# Side-chain swaps in a minibinder against a COQ10 START domain protein

The target was the coenzyme Q-binding protein COQ10 START domain-containing protein from Verrucomicrobiota.

Target sequence: MNPNSFQPNESTQTMESLPIAMNAGRQSIVVRAPTLKVYERWSQFENFPRFITPVREVRRIDDTHFSFTCLRDGKERKCVVRVLLRIPDQRIAWRTISHGFASGVVSFERTFNQDTEITLRIRSIYNPSTLSQRLEEYLRNFKRLIEDSAPTV

Starting binder sequence: MKLSKEQIASLKEEFIEAVRRIKEEGVLIDDFFALIFIFEDGVDESNPDVRIFAEMARVLRDSQYGGKIARKFGEDGLSKLKALVKILRQ

The predicted pose of the binder on its target:
């Protein structure tokens, strides 16, 4: 028997008080790589554990549905994420569809010197006070991963 | 940014479902906030359905500041969304 297999309690969702200003995270970083490469690497969601620390596993269900296993509060939590929109090299929009309360957009914009500005905009009710700090960390990890795998400057 | 016909059809389904859940389930719309973010910057609105999506996204964004969105998603916001869904279905 797996001691971490308890189902989430729906009442836990309703116990969190929402402020008038909604809890949303927005962070950007410039990655020294072409937009095509940055978009393709981010789109390989199965690689998220390499740079998004709480994510333990991502499994593809189909082209638009992915199972996420995350570690939160010392417990594994699972949810399904639906990809709502893919605009190649520009934008991916997504939301959780079960046991999750998050949605967001990742955007990719070419800079004047042909690098990529990647921007995460996420709305989530989980740990809202640290969301922007965590997004910044994950973007730095991703930047390092992409830039370390390319020829040096 | 220009949306394809397939993307427009998919977003239409998502916007209609979002309005249904707000109306029928009284749920918070946090799961649908990506629809707001898609339209914040630079979507080509030459397609009339896309113009409707952009307006629905603005109504959703304006309604989220009430703190209890489902309960404070007042009759004005829901009425606008319902009217916009009717236009999408025509």
């Amino acid at each position: 028997m797996n001691p971490n297999s308890f189902q989430p309690n729906e009442s836990t969702q309703t116990m969190e008080s929402l402020p008038i200003a909604m809890n949303a995270g927005r962070q950007s970083i410039v990655v020294r790589a072409p937009t095509l490469k940055v978009y393709e690497r981010w789109s390989q969601f199965e690689n998220f554990p390499r740079f998004i620390t709480p994510v333990r596993e991502v499994r593809r269900i189909d082209d638009t549905h992915f199972s996420f296993t995350c570690l939160r509060d010392g417990k594994e939590r699972k949810c399904v994420v639906r990809v709502l929109l893919r605009i190649p090299d520009q934008r991916i929009a997504w939301r959780t569809i079960s046991h999750g309360f998050a949605s967001g957009v990742v955007s990719f914009e070419r800079t004047f010197n042909q690098d990529t500005e990647i921007t995460l905009r996420i709305r989530s009710i989980y740990n809202p006070s640290t969301l922007s700090q965590r997004l910044e960390e994950y973007l730095r990890n991703f930047k390092r991963l992409i830039e370390d795998s390319a020829p040096t400057v | 940014m220009k949306l394809s016909k397939e993307q427009i059809a998919s977003l239409k389904e998502e916007f209609i479902e979002a309005v249904r859940r707000i109306k029928e389930e009284g749920v918070l719309i946090d799961d649908f906030f990506a629809l707001i973010f898609i339209f914040e910057d630079g979507v080509d609105e030459s397609n009339p359905d896309v113009r409707i999506f952009a307006e629905m996204a603005r109504v959703l964004r304006d309604s989220q500041y009430g703190g209890k969105i489902a309960r404070k998603f007042g009759e004005d916001g829901l009425s606008k969304l319902k009217a916009l869904v009717k236009i999408l279905r025509q």

All structures and changes in binding described here were predicted by computation, and none was measured.

## Step 1: F37W

The first swap replaced Phe37, in the binder's second helix, with tryptophan. The phenylalanine had rested against the target's Val105 and Arg121.

Predicted binding was greatly improved in the F37W variant. Trp37 kept both contacts and also reached the target's Ala24, Gly104, Ile122 and Arg123. Glycine leaves room on a strand's surface, and arginine side chains can lie along an aromatic ring, so the broad indole probably covered this patch more fully. The variant became the reference, the best design so far and the basis for further swaps.

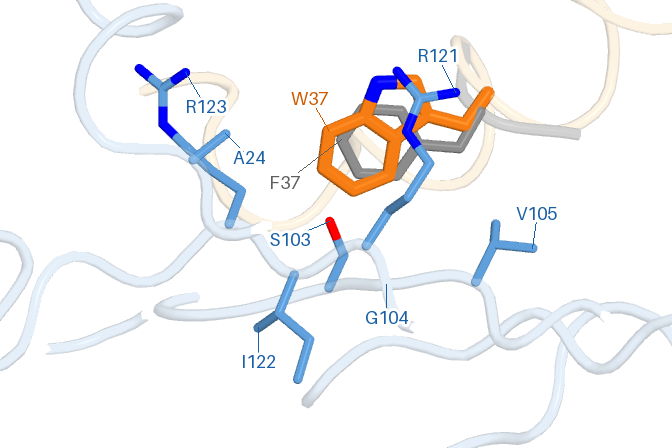
The F37W site, with the old side chain in gray, the new one in orange and target residues, including Gly104, Val105, Arg121 and Arg123, in blue. These views use one predicted model apiece and draw its polar contacts as dashes; the text goes by what most predictions agree on, which may be fewer bonds.

## Step 2: Q64F

Gln64, in a binder loop, had no consistent contact with the target in the reference. It was changed to phenylalanine.

The computed binding of Q64F was on par with that of the reference. The ring met the target's Ile20 and Arg123, while the binder's Ala34 lost contact with target Gly104, and its Trp37 with target Ala24. These gains and losses may have cancelled. Gln64 was retained.

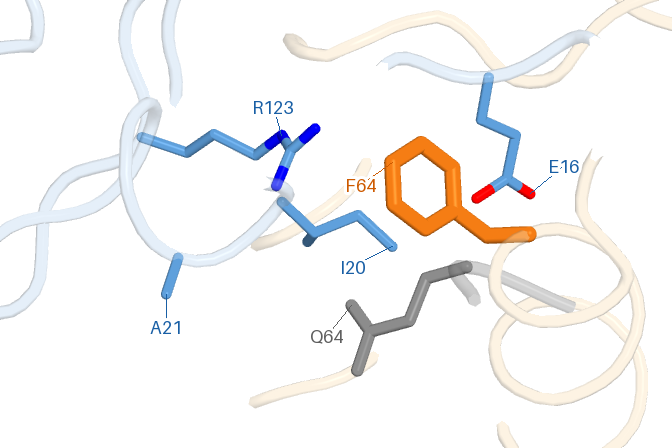
The Q64F swap, shown with target Glu16, Ile20, Ala21 and Arg123.

## Step 3: Q7T

In the binder's first helix, Gln7 lay against the target's Leu85 and hydrogen-bonded to the backbone of target Arg86. Threonine was put in its place.

The swap was predicted to hurt binding severely. Thr7 still touched Leu85, but the hydrogen bond disappeared and the binder shifted. Its Leu3 left Leu85, and its Ala34 lost a hydrogen bond to target Ser103 and contact with target Gly104. Threonine is polar too, but was probably too short to reach the backbone that glutamine had held. The swap was discarded.

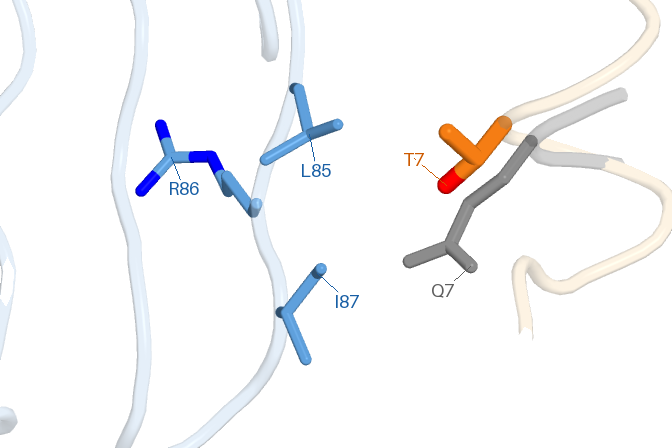
The Q7T swap beside target Leu85, Arg86 and Ile87.

## Step 4: E40A

Glu40, in the loop after the binder's second helix, formed a salt bridge with the target's Arg121. This step reduced it to alanine.

Under E40A, the modelled affinity fell. Ala40 only grazed the target's Arg91, and the binder settled differently. Its Phe33 gained contacts with target Ala24, Arg121 and Ile122, but its Ala34 came away from target Ser103 and Gly104. The added packing apparently could not make up for the lost charge pair and the disturbed fit. Glu40 stayed.

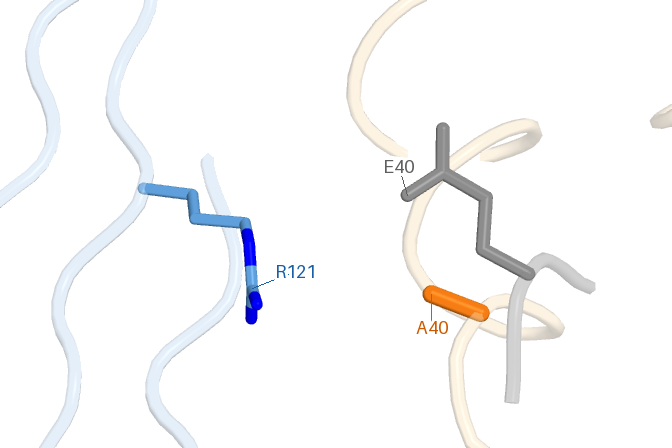
The E40A swap next to target Arg121.

## Step 5: D30P

Asp30, in the loop before the binder's second helix, was exchanged for proline. It had touched the target's Arg123 and Ile125, formed a salt bridge with that arginine, and hydrogen-bonded through its backbone to target Ser103.

With D30P, the binder was expected to bind better. Pro30 gave up the salt bridge but kept the other contacts and added target Ser124. The pose adjusted, bringing the binder's Asp31 against target Phe101 and its Ala34 against Ser103. Proline restricts backbone rotation, so it may have held the loop in a shape that suited the target. This variant became the reference.

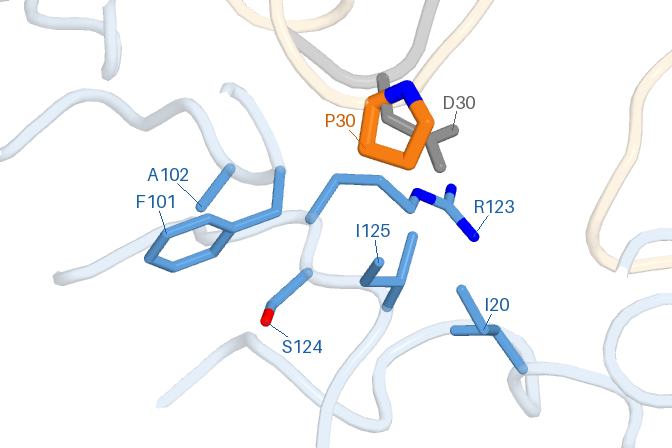
The D30P swap among target Phe101, Arg123, Ser124 and Ile125.

## Step 6: R71K

Arg71, a binder loop residue with no lasting target contact, was replaced by lysine.

Predicted binding was essentially unchanged for R71K. Lys71 made no lasting contact either, and exchanging one long, positive side chain for another presumably mattered little away from the interface. The reference was kept.

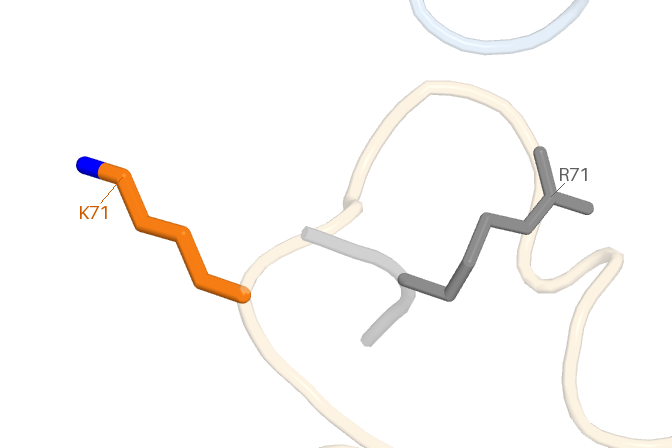
The R71K swap, with the old binder laid onto the new pose and no target residue near enough to be drawn.

## Step 7: P30Q

The binder's Pro30 was changed to glutamine. It had nestled against the target's Arg123, Ser124 and Ile125, with its backbone bonded to target Ser103.

The computed binding of P30Q was far weaker than that of the reference. Gln30 retained only the Arg123 contact. Its neighbours let go as well, Asp31 from target Phe101 and Phe32 from target Arg95. Glutamine offered neither proline's rigidity nor the original aspartate's charge, which may explain why the loop lost its hold. Pro30 remained.

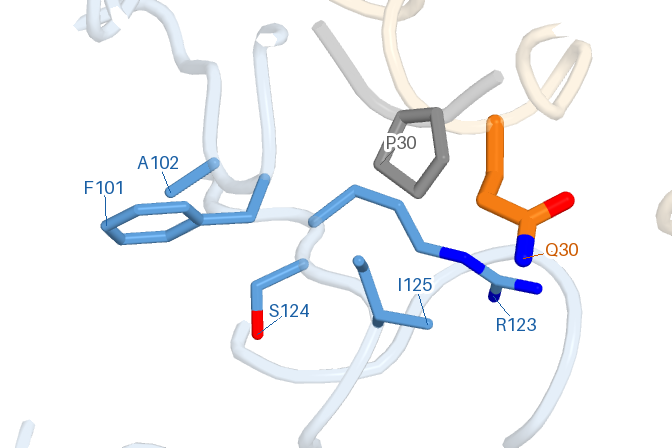
The P30Q swap with target Phe101, Arg123, Ser124 and Ile125.

## Step 8: D31L

Next along the binder loop, Asp31 touched the target's Gly100 and Phe101 and hydrogen-bonded to the latter's backbone. It was swapped for leucine.

This change was predicted to hurt binding. Leu31 touched only Gly100, while the binder's Phe32 lost contact with target Arg95 and its Ala34 stopped packing against target Ser103. Leucine is similar to aspartate in shape but its side chain cannot accept a hydrogen bond, so the loop probably lost a polar anchor. The swap was dropped.

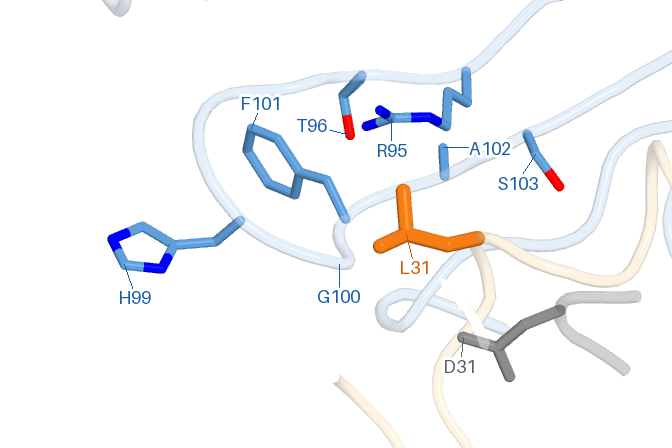
The D31L swap near target Arg95, Gly100, Phe101 and Ser103.

## Step 9: F39D

Phe39, at the end of the binder's second helix, only brushed the target's Arg91. Aspartate was substituted for it.

Under F39D, the modelled affinity dropped sharply, and the binder could not be placed on the target with confidence. No new contacts could therefore be assigned. So marginal a target contact did not explain the loss; the ring may instead have supported the binder's own fold, a role poorly suited to a small, charged residue. Phe39 was retained.

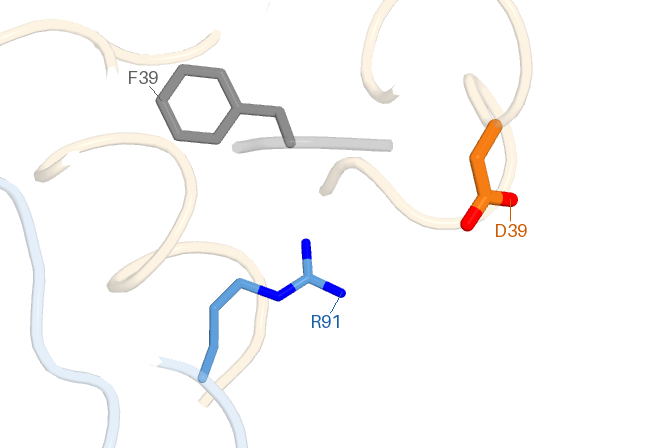
The F39D swap near target Arg91, with the variant laid onto the earlier design's pose.

## Step 10: W37F

The binder's Trp37 was returned to phenylalanine. In the reference it covered the target's Gly104, Val105, Arg121, Ile122 and Arg123, and its backbone hydrogen-bonded to target Arg91.

With W37F, the binder was expected to bind about as well as before. Phe37 lacked the hydrogen bond but covered the same residues, more than it had reached in the starting design. Tryptophan's large advantage in step 1 thus seemed to depend on context: with Pro30 present and the pose adjusted, the smaller ring may have sufficed. The reference kept Trp37.

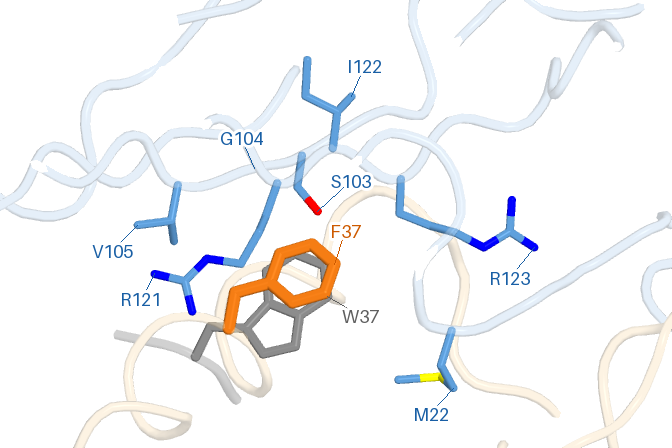
The W37F swap against target Gly104, Val105, Arg121, Ile122 and Arg123.

## Step 11: M1F and I29L

Two binder loop residues changed together. Met1, which touched the target's Ile87, became phenylalanine, and Ile29, which had no consistent target contact, became leucine.

Predicted binding was improved in the double variant. Phe1 spread across the target's Leu85, Ile87 and Arg91, while Leu29 and the neighbouring Pro30 both reached target Phe101. A backbone hydrogen bond to Arg91 passed from the binder's Ile38 to its Asp41, and its Arg21 came near the like-charged target Arg95. Added hydrophobic packing at both sites could account for the gain, but neither swap was tested alone, so neither could be credited separately. Both entered the reference.

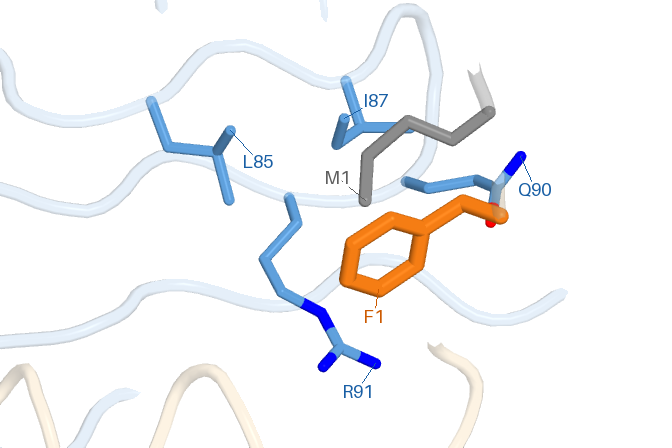
The M1F swap with target Leu85, Ile87, Gln90 and Arg91.

## Step 12: I38W

Ile38, in the binder's second helix, sat against the target's Leu85 and Ala93. It was enlarged to tryptophan.

The computed binding of I38W fell far below that of the reference. Trp38 actually touched more of the target, adding Arg86, Ile87, Arg91 and Ile92, with a backbone hydrogen bond to Arg91. However, the binder moved, and its Leu29, Pro30 and Asp31 all lost their packing against target Phe101. The bulky ring probably gained its local contacts by levering the loop out of position. Ile38 stayed.

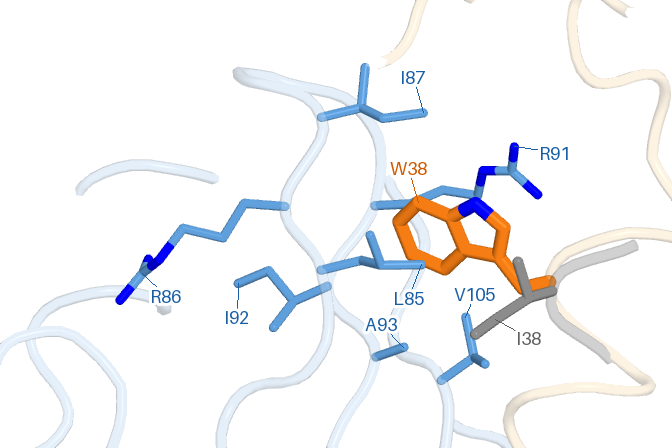
The I38W swap among target Leu85, Ile87, Arg91 and Ala93.

## Step 13: F32T

The binder's loop residue Phe32, which leaned on the target's Arg95, was replaced with threonine.

The swap was predicted neither to help nor to hurt appreciably. Thr32 made only a glancing contact with target Ser103. In a shifted pose, the binder's Leu3 met target Leu85, and the backbones of its Lys68 and Ile69 hydrogen-bonded to target Arg123. These contacts may have compensated for the missing ring. The reference was left unchanged.

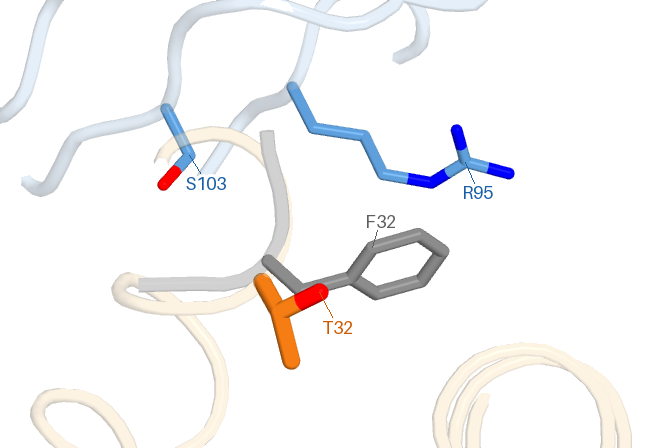
The F32T swap near target Arg95 and Ser103.

## Step 14: R61L

Arg61, in the binder's third helix, had no steady hold on the target. It was changed to leucine.

Under R61L, the modelled affinity fell steeply. Leu61 also lacked steady contact, yet the pose changed: the binder's Leu29 left target Phe101, and its Pro30 lost a backbone-to-backbone hydrogen bond with target Ser103. Contacts at position 61 could not explain this, though the arginine may have helped maintain the binder's shape. The swap was not kept.

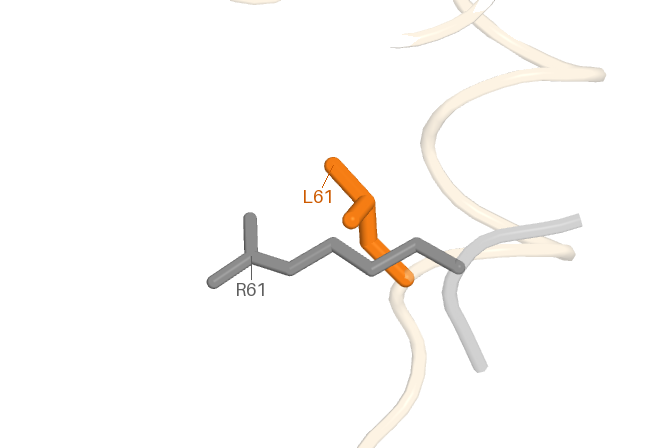
The R61L swap, with the old binder laid onto the new pose and no target residue within drawing range.

## Step 15: E14D

Glu14, in the binder's first helix, formed salt bridges with the target's Arg82 and Arg95 and packed against target Leu84 and Arg95. It was shortened to aspartate.

With E14D, the binder was expected to bind much as before. Asp14 preserved both salt bridges and touched Arg82 and Leu84. Nearby, the binder's Leu3, Ser10 and Leu11 gained contacts, while its Pro30 and Asp41 lost some. Charge seemed to matter more than length here, plausibly because flexible arginines could adapt to either acid. Glu14 was retained.

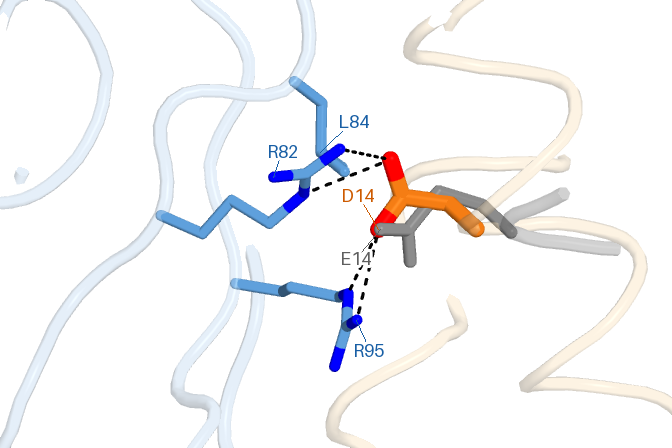
The E14D swap with target Arg82, Leu84 and Arg95.

## What the target wants from a binder

The best design was the reference established in step 11, carrying M1F, I29L, D30P and F37W. Its interface was modelled with confidence, and its predicted binding was far better than that of the starting design.

Final binder sequence: FKLSKEQIASLKEEFIEAVRRIKEEGVLLPDFFALIWIFEDGVDESNPDVRIFAEMARVLRDSQYGGKIARKFGEDGLSKLKALVKILRQ

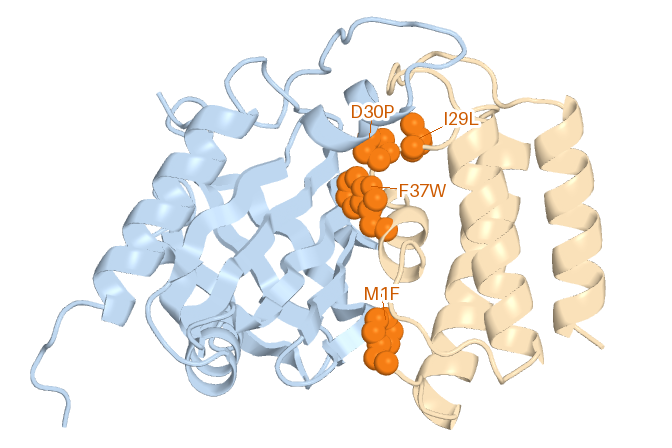
The final complex, with the target in pale blue, the binder in pale orange and side chains that differ from the start as orange spheres.

The predictions favored an aromatic ring at binder position 37, over the target's Gly104, Val105 and Arg121 to Arg123; once Pro30 was present, tryptophan and phenylalanine served about equally. At position 38, against target Leu85 and Ala93, they favored isoleucine over bulky tryptophan. In the loop facing target Phe101 and Ser103, they preferred rigid proline at 30 and hydrogen-bonding aspartate at 31, while the ring at 32 was dispensable. Phe1 and Leu29 were favored as a pair, adding hydrophobic cover near target Ile87 and Phe101.

Among the other polar contacts, the predictions favored glutamine at binder position 7, long enough to reach the backbone of target Arg86, and glutamate at 40, opposite target Arg121. Either acid served at 14, between target Arg82 and Arg95.

The changes to avoid, on these predictions, were removing the polar anchors at 7, 31 and 40, loosening the loop with glutamine at 30, and adding bulk that displaced the binder. They also favored leaving the binder's Phe39 and Arg61 in place, although both had little or no contact with the target.